# Fitting a nanobody to the strands of a DUF3850 domain

A binder at this site has to satisfy exposed backbone hydrogen-bonding groups while accommodating a mixture of charged and greasy side chains. The site is built from strands and adjoining loops of a DUF3850 domain-containing protein from Enterococcus sp. 9E7_DIV0242. All structures and changes in binding here are computed, not measured.

Target sequence: MSLTKKLGERRVHQLKTDPEWFKDARRGVKKFEIRSNDRDFCKGDIVILEEYNRETKEYSGESIIVEVIYICDFEQKHNNIVFGFEKLYHCTGLTAI

Starting nanobody: QVQLQESGGGLVQAGGSLRLSCAASAAGKTVLLMGWYRQAPGKERAAAAAATPSGSTSAADSVKGRFTISRDNAKNTVYLQMNSLKPEDTAVYYCAAIVRGDGMWYYWGQGTQVTVSS

Here is the predicted structure of the unmutated complex.
Amino acid sequence: MSLTKKLGERRVHQLKTDPEWFKDARRGVKKFEIRSNDRDFCKGDIVILEEYNRETKEYSGESIIVEVIYICDFEQKHNNIVFGFEKLYHCTGLTAI
Amino acid sequence: QVQLQESGGGLVQAGGSLRLSCAASAAGKTVLLMGWYRQAPGKERAAAAAATPSGSTSAADSVKGRFTISRDNAKNTVYLQMNSLKPEDTAVYYCAAIVRGDGMWYYWGQGTQVTVSS
Repeated sequence: MSLTKKLGERRVHQLKTDPEWFKDARRGVKKFEIRSNDRDFCKGDIVILEEYNRETKEYSGESIIVEVIYICDFEQKHNNIVFGFEKLYHCTGLTAI
Repeated sequence: QVQLQESGGGLVQAGGSLRLSCAASAAGKTVLLMGWYRQAPGKERAAAAAATPSGSTSAADSVKGRFTISRDNAKNTVYLQMNSLKPEDTAVYYCAAIVRGDGMWYYWGQGTQVTVSS
């Protein structure tokens, strides 16, 4: 049986997220990301926002799973996009295995 | 091939309980997140609960204290114990999983109907 990409599956992207932005996303205040479109983000894709402190170079182990619901490149620098998202889950230790 | 098989839905009176099960078949791949979302008629999909391989769990505020998710890693199976059910819990409940193999993918099943009568 082929993969069910059309019916029951979506790509998942992992993104490092600074602690302050992660906190705002966890609280439901920040509902978008601005990123280089090196991943070909599409509406319906799943994103794992992973809390990562770039100063200490450590993951906290906390993750937010979101769904991309909106994509826009209006007025962005070349190859940048903005995507809006809805939070699905907040998880601890998701990728520790 | 990754497949998710839900079971355990049905009709129940308000205040009652149901237990949903979802088994993932993902030979040769690692099942990371397993969880449930639900969709009521005319409403957007909403996450309900999820469990990681390490046993950490997440639940939506609307179901905290009433729904409990548990996971059997040996069987790649999650269970959703739903207690103190309310008519607003009426929805199709979909099992979902994040699976790592050749890339990382999110899958969901065909869903199981839960109907809570007053």

Residues are numbered sequentially along each chain, not by an antibody scheme. Every swap is in the binder and is compared with the baseline, the best design so far.

## W105T

Does W105T improve complementarity with the target?

Result: No, predicted binding worsens sharply. The binder's Trp105, in CDR3, lies against target Glu9, Arg10 and Arg11. With threonine there is no reliable pose, perhaps because this design needs the broad indole ring to cover that strand.

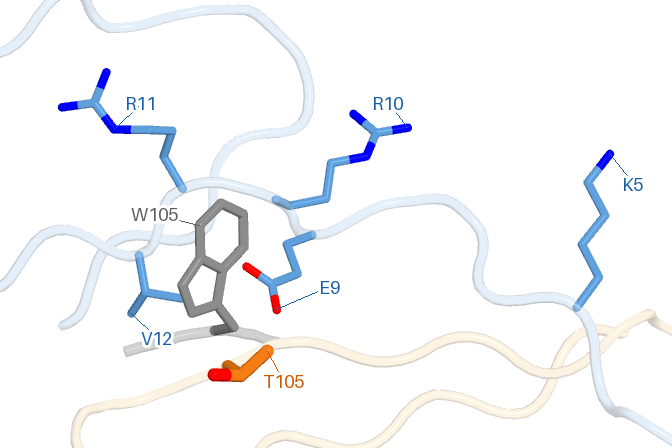
W105T near target Glu9, Arg10 and Arg11, with the old side chain gray, the new one orange and target residues blue. Dashes in these pictures mark polar contacts in a single prediction; only those that persist from model to model count as bonds in the text.

## R100L and M104I

Is it worth making R100L and M104I in CDR3?

Result: Probably not; binding is predicted to fall steeply. The binder's Arg100 only grazes target Thr95, but its Met104 pairs backbones with target Val12 and touches Val12 and Gln14. The variant finds no convincing placement. Branched isoleucine may fit poorly, though either swap could be responsible.

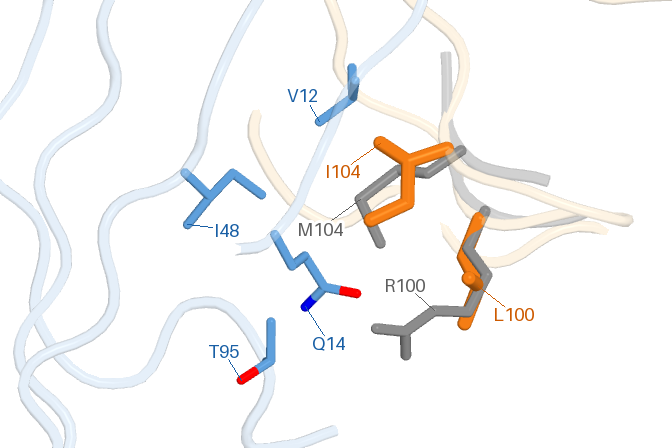
M104I and R100L overlaid on the earlier pose, near target Val12, Gln14 and Thr95.

## L33K and Y107N

Claim: the L33K, Y107N variant and the baseline bind about equally. True or false?

Result: False; the variant is expected to bind far worse. The binder's Leu33 (CDR1) rests on target Tyr89 and Leu94, and its Tyr107 (CDR3) on target Glu9. Putting a charge on a greasy patch and removing a ring could each explain why no dependable pose emerges.

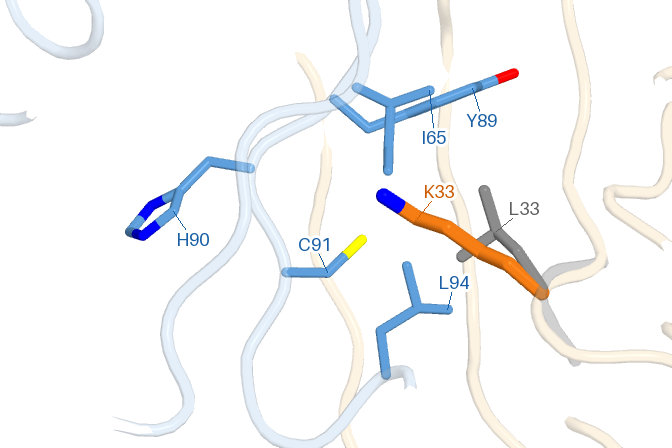
L33K overlaid on the earlier pose, near target Ile65, Tyr89 and Leu94.

## V31I

Does V31I in CDR1 make a better fit?

Result: Yes, predicted binding improves. The binder's Val31 brushes target Ile97, while isoleucine makes no lasting contact. Binder Ser56 also loses its hydrogen bond to target Thr92, and binder Ile98 leaves target Ile48, so the contacts do not explain the gain. V31I joins the baseline.

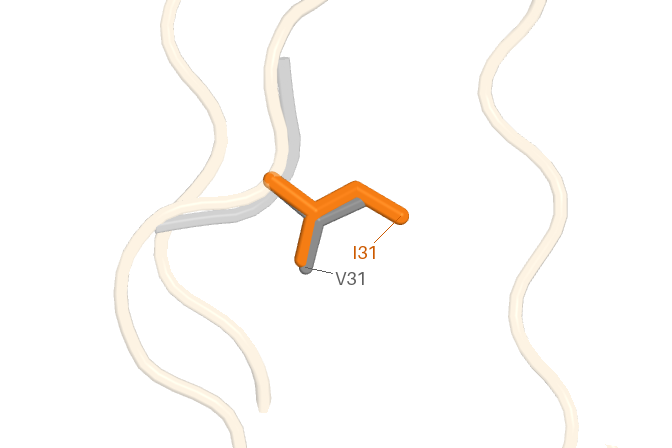
V31I, with no target residue close enough to draw.

## L33F and I98H

Are L33F and I98H worth making together?

Result: Probably not; a large loss of binding is predicted. The binder's Leu33 now touches target Ile65, Tyr89 and Leu94, and its Ile98 (CDR3) shares Ile65. Two rings, one of them polar, may crowd this hydrophobic patch, and the variant cannot be placed with confidence.

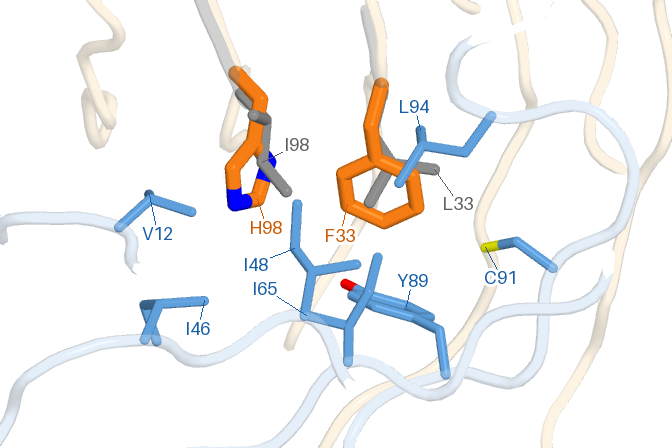
L33F and I98H overlaid on the earlier pose, near target Ile65, Tyr89 and Leu94.

## W105T with Ile31 present

Claim: with binder Ile31 in place, W105T leaves binding about the same. True or false?

Result: False; modelled binding is far worse. The binder's Trp105 still covers target Glu9, Arg10 and Arg11, and replacing it again leaves no trustworthy pose.

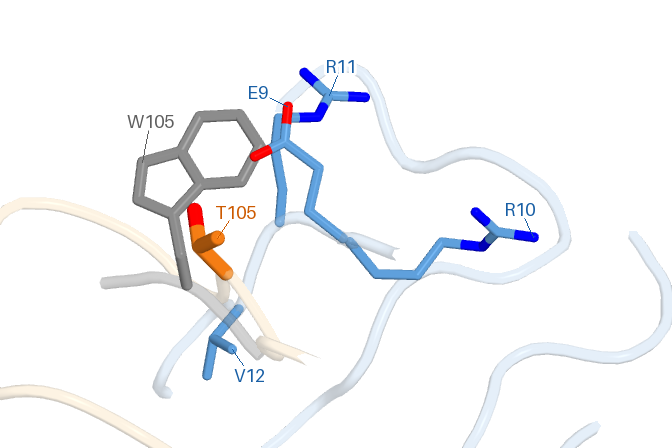
W105T overlaid on the earlier pose, beside target Glu9, Arg10 and Arg11.

## L33F and R100K

Do L33F and R100K improve complementarity?

Result: No, predicted binding worsens. The binder's Phe33 keeps target Ile65 and Tyr89 but trades Leu94 for Cys91, and its Lys100 drops arginine's glancing contacts. Binder Tyr37 and Tyr106 reach target Tyr89, yet binder Trp36 loses its backbone hydrogen bond to that residue. The larger ring may shift how the surfaces meet.

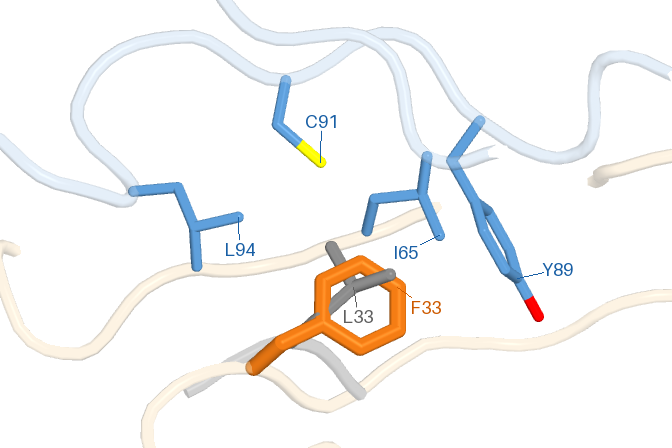
L33F among target Ile65, Tyr89, Cys91 and Leu94.

## S58L

How about S58L in CDR2: is it worth it?

Result: Probably not; binding is expected to drop sharply. The binder's Ser58 hydrogen-bonds to the backbone of target His90. Leucine's side chain cannot do that and takes more room, which plausibly explains the lack of a credible pose.

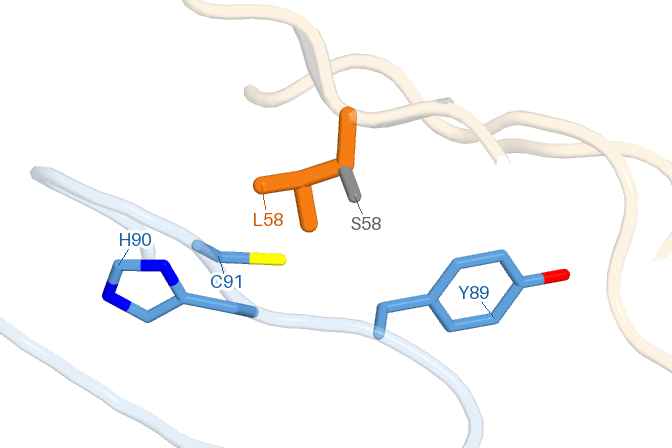
S58L overlaid on the earlier pose, near target Tyr89, His90 and Cys91.

## T30S and W105R

Claim: the T30S, W105R variant binds about as well as the baseline. True or false?

Result: False; it is predicted to bind far worse. In CDR1, the binder's Ser30 gives up threonine's faint touch on target Ile97. Its Arg105 forms a salt bridge with target Glu9 and keeps Arg11, but loses Arg10. Positive charge beside two target arginines may offset the new attraction.

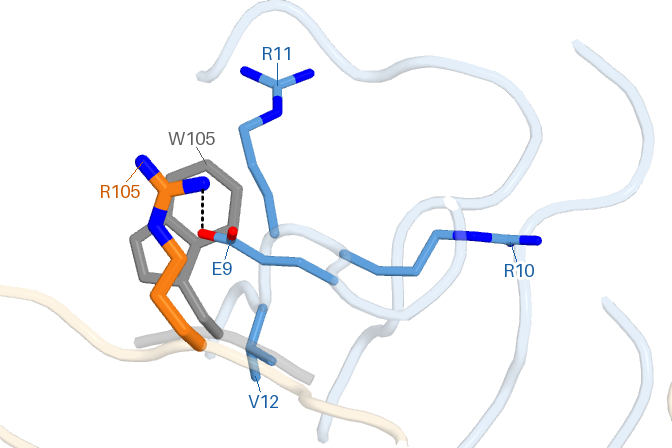
W105R beside target Glu9, Arg10 and Arg11.

## A50G and S58D

Do A50G and S58D in CDR2 improve the fit?

Result: Yes, computed binding improves. The binder's Asp58 keeps the hydrogen bond to the target His90 backbone and adds packing against Tyr89 and His90. Its Gly50 mostly releases alanine's contact with target Tyr89, and its Ser56 gains hydrogen bonds to target Thr92. The loop may sit more snugly, though neither swap is tested alone. Both enter the baseline.

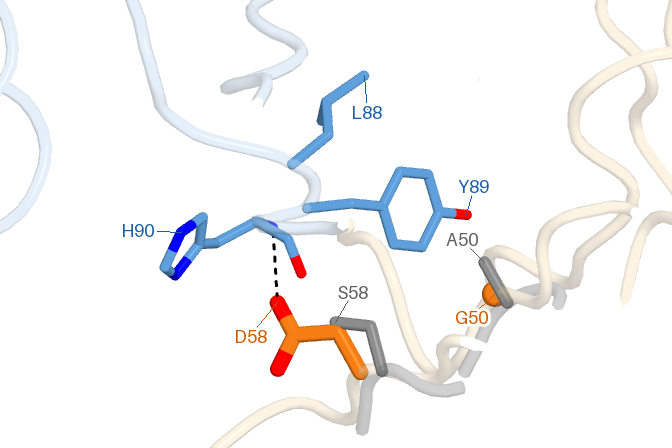
S58D and A50G near target Leu88, Tyr89 and His90.

## M104F and Y106L

Is it worth trying M104F and Y106L in CDR3?

Result: Probably not; predicted binding falls steeply. The binder's Phe104 keeps methionine's contacts and adds target Ile48. Its Leu106, like tyrosine, pairs backbones with target Arg10 and touches Ile46. Farther away, binder Val2 and Leu4 leave target Leu7, so the local gain may come at the cost of the overall fit.

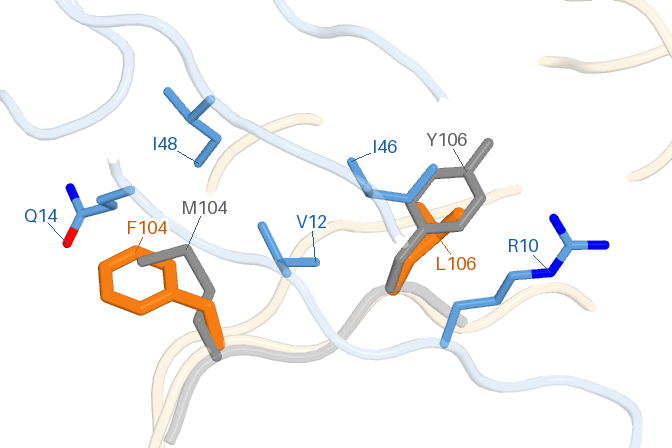
M104F and Y106L near target Arg10, Val12, Ile46 and Ile48.

## W105T and Y106F

Claim: the W105T, Y106F variant and the baseline bind about equally. True or false?

Result: False; the variant is predicted to bind better. The binder's Thr105 retains only target Glu9, and its Phe106 keeps tyrosine's contacts with target Arg10 and Ile46. Binder Arg45 loses a salt bridge to target Glu67. Removing a hydroxyl beside greasy Ile46 may help, but the contacts do not show why threonine is now tolerated; the CDR2 swaps could also matter. Both new swaps are carried forward.

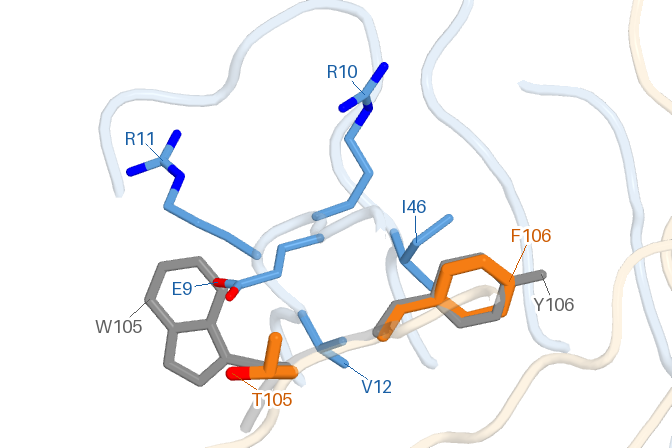
Y106F and W105T near target Glu9, Arg10 and Ile46.

## P53N and R100S

Do P53N and R100S improve complementarity?

Result: No, modelled binding worsens. The binder's Pro53 (CDR2) rests on target Ile97, whereas asparagine only skims target Gly93. Binder Ser100 loses arginine's light contacts, and binder Thr52 lets go of target Thr92 and Leu94. Losing proline's rigid, nonpolar ring may loosen CDR2.

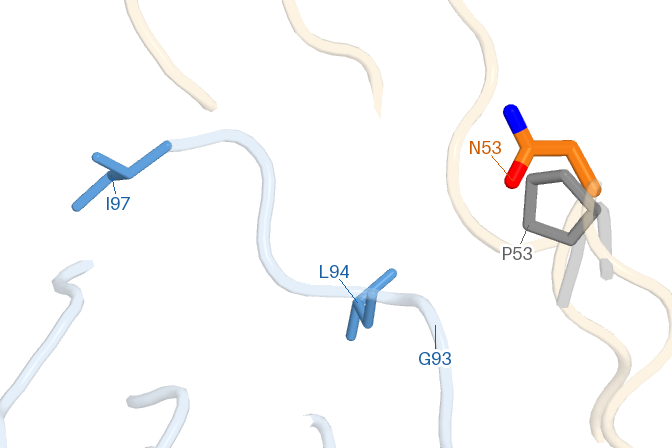
P53N near target Gly93, Leu94 and Ile97.

## D58S and F106Y

Is it worth restoring two starting residues with D58S and F106Y?

Result: Probably not; a large fall in binding is predicted. The binder adopts a different pose, in which its Ser58 loses target His90 and just brushes Tyr89, and its Tyr106 loses target Arg10 and Ile46. This suggests that binder Thr105 needs Asp58, Phe106 or both.

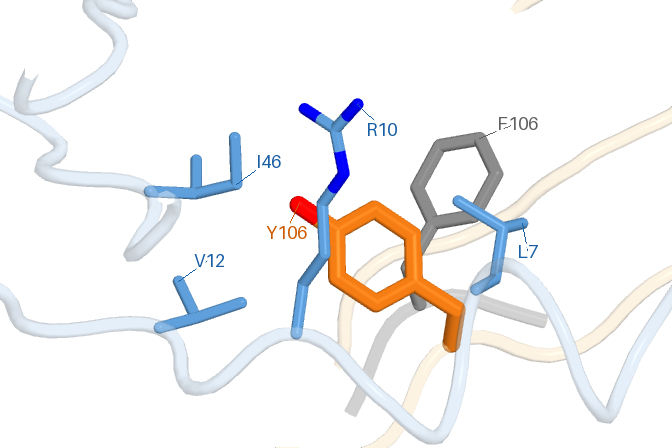
F106Y with the old binder overlaid on the new pose, near target Arg10, Val12 and Ile46.

## S54G

Claim: the S54G variant and the baseline bind about equally. True or false?

Result: True, predicted binding is about equal. The binder's Ser54 (CDR2) hydrogen-bonds to the backbone of target Thr92, and glycine makes no stable contact. Binder Thr52 and Ser56 also bond to Thr92 in the baseline, which may make this link dispensable. The baseline keeps serine.

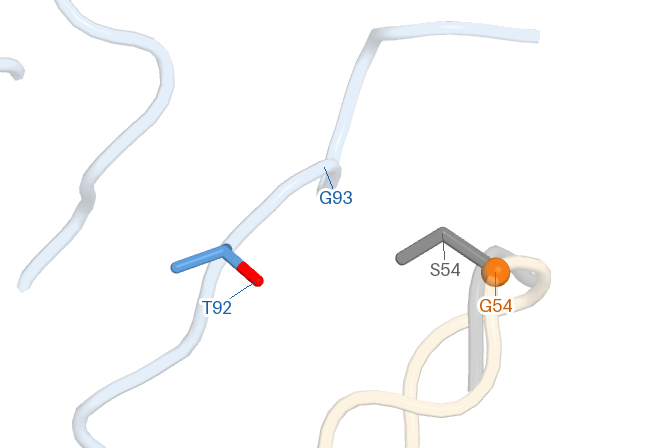
S54G beside target Thr92 and Gly93.

## L33W and G35A

Do L33W and G35A in CDR1 make a better fit?

Result: No, predicted binding worsens greatly. The binder's Trp33 adds target Cys91 and Leu94 to leucine's Ile65 and Tyr89, and its Ala35 presses on Tyr89, which glycine hardly reaches. However, binder Val2 and Leu4 lose target Leu7, and binder Pro53 loses target Ile97. Central bulk may pry the edges apart.

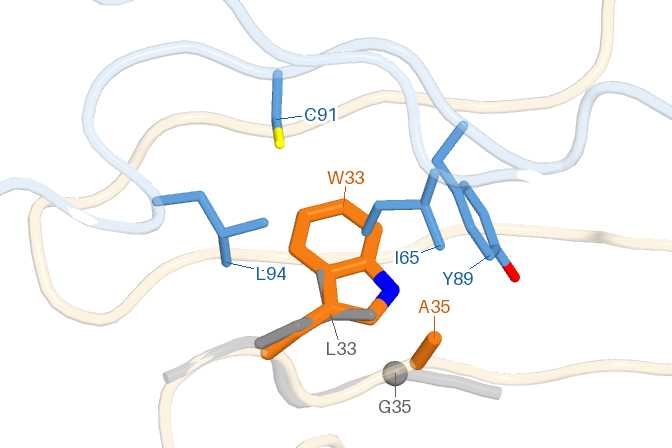
L33W and G35A near target Ile65, Tyr89, Cys91 and Leu94.

## The best design

The best design carries V31I, A50G, S58D, W105T and Y106F. It has a confidently modelled interface and is predicted to bind far better than the start.

Final sequence: QVQLQESGGGLVQAGGSLRLSCAASAAGKTILLMGWYRQAPGKERAAAAGATPSGSTDAADSVKGRFTISRDNAKNTVYLQMNSLKPEDTAVYYCAAIVRGDGMTFYWGQGTQVTVSS

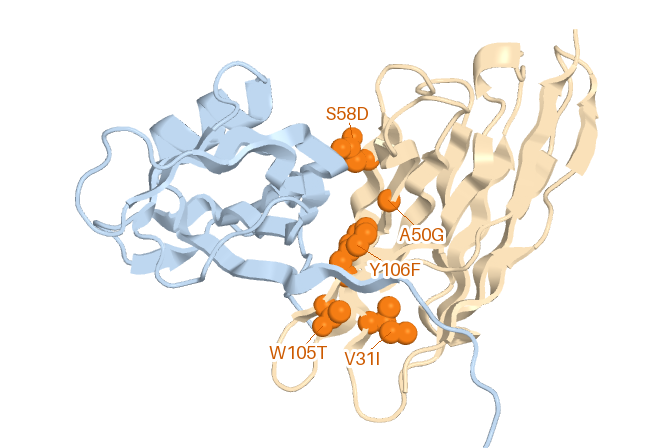
The final complex, with the target pale blue, the binder pale orange and changed side chains as orange spheres.

## What this target wants

The predictions favor backbone pairing of binder Met104, Phe106 and Trp108 with target Val12, Arg10 and Gly8, plus a backbone hydrogen bond from binder Trp36 to target Tyr89. They favor moderately sized aliphatic side chains, binder Leu33 and Ile98, against target Ile65, and binder Pro53 against target Ile97. Binder position 58 appears to need a small hydrogen-bonding side chain for target His90, with aspartate favored alongside Gly50. Ile31 is preferred for reasons the contacts leave unclear.

The predictions discourage leucine at binder position 58, and every variant with a ring or charge at 33 fares worse, although each carries a second swap. Threonine at 105 is favored only in company with Gly50, Asp58 and Phe106; on earlier baselines, replacing the tryptophan is costly. Extra local contacts bring no predicted benefit when the rest of the interface loosens.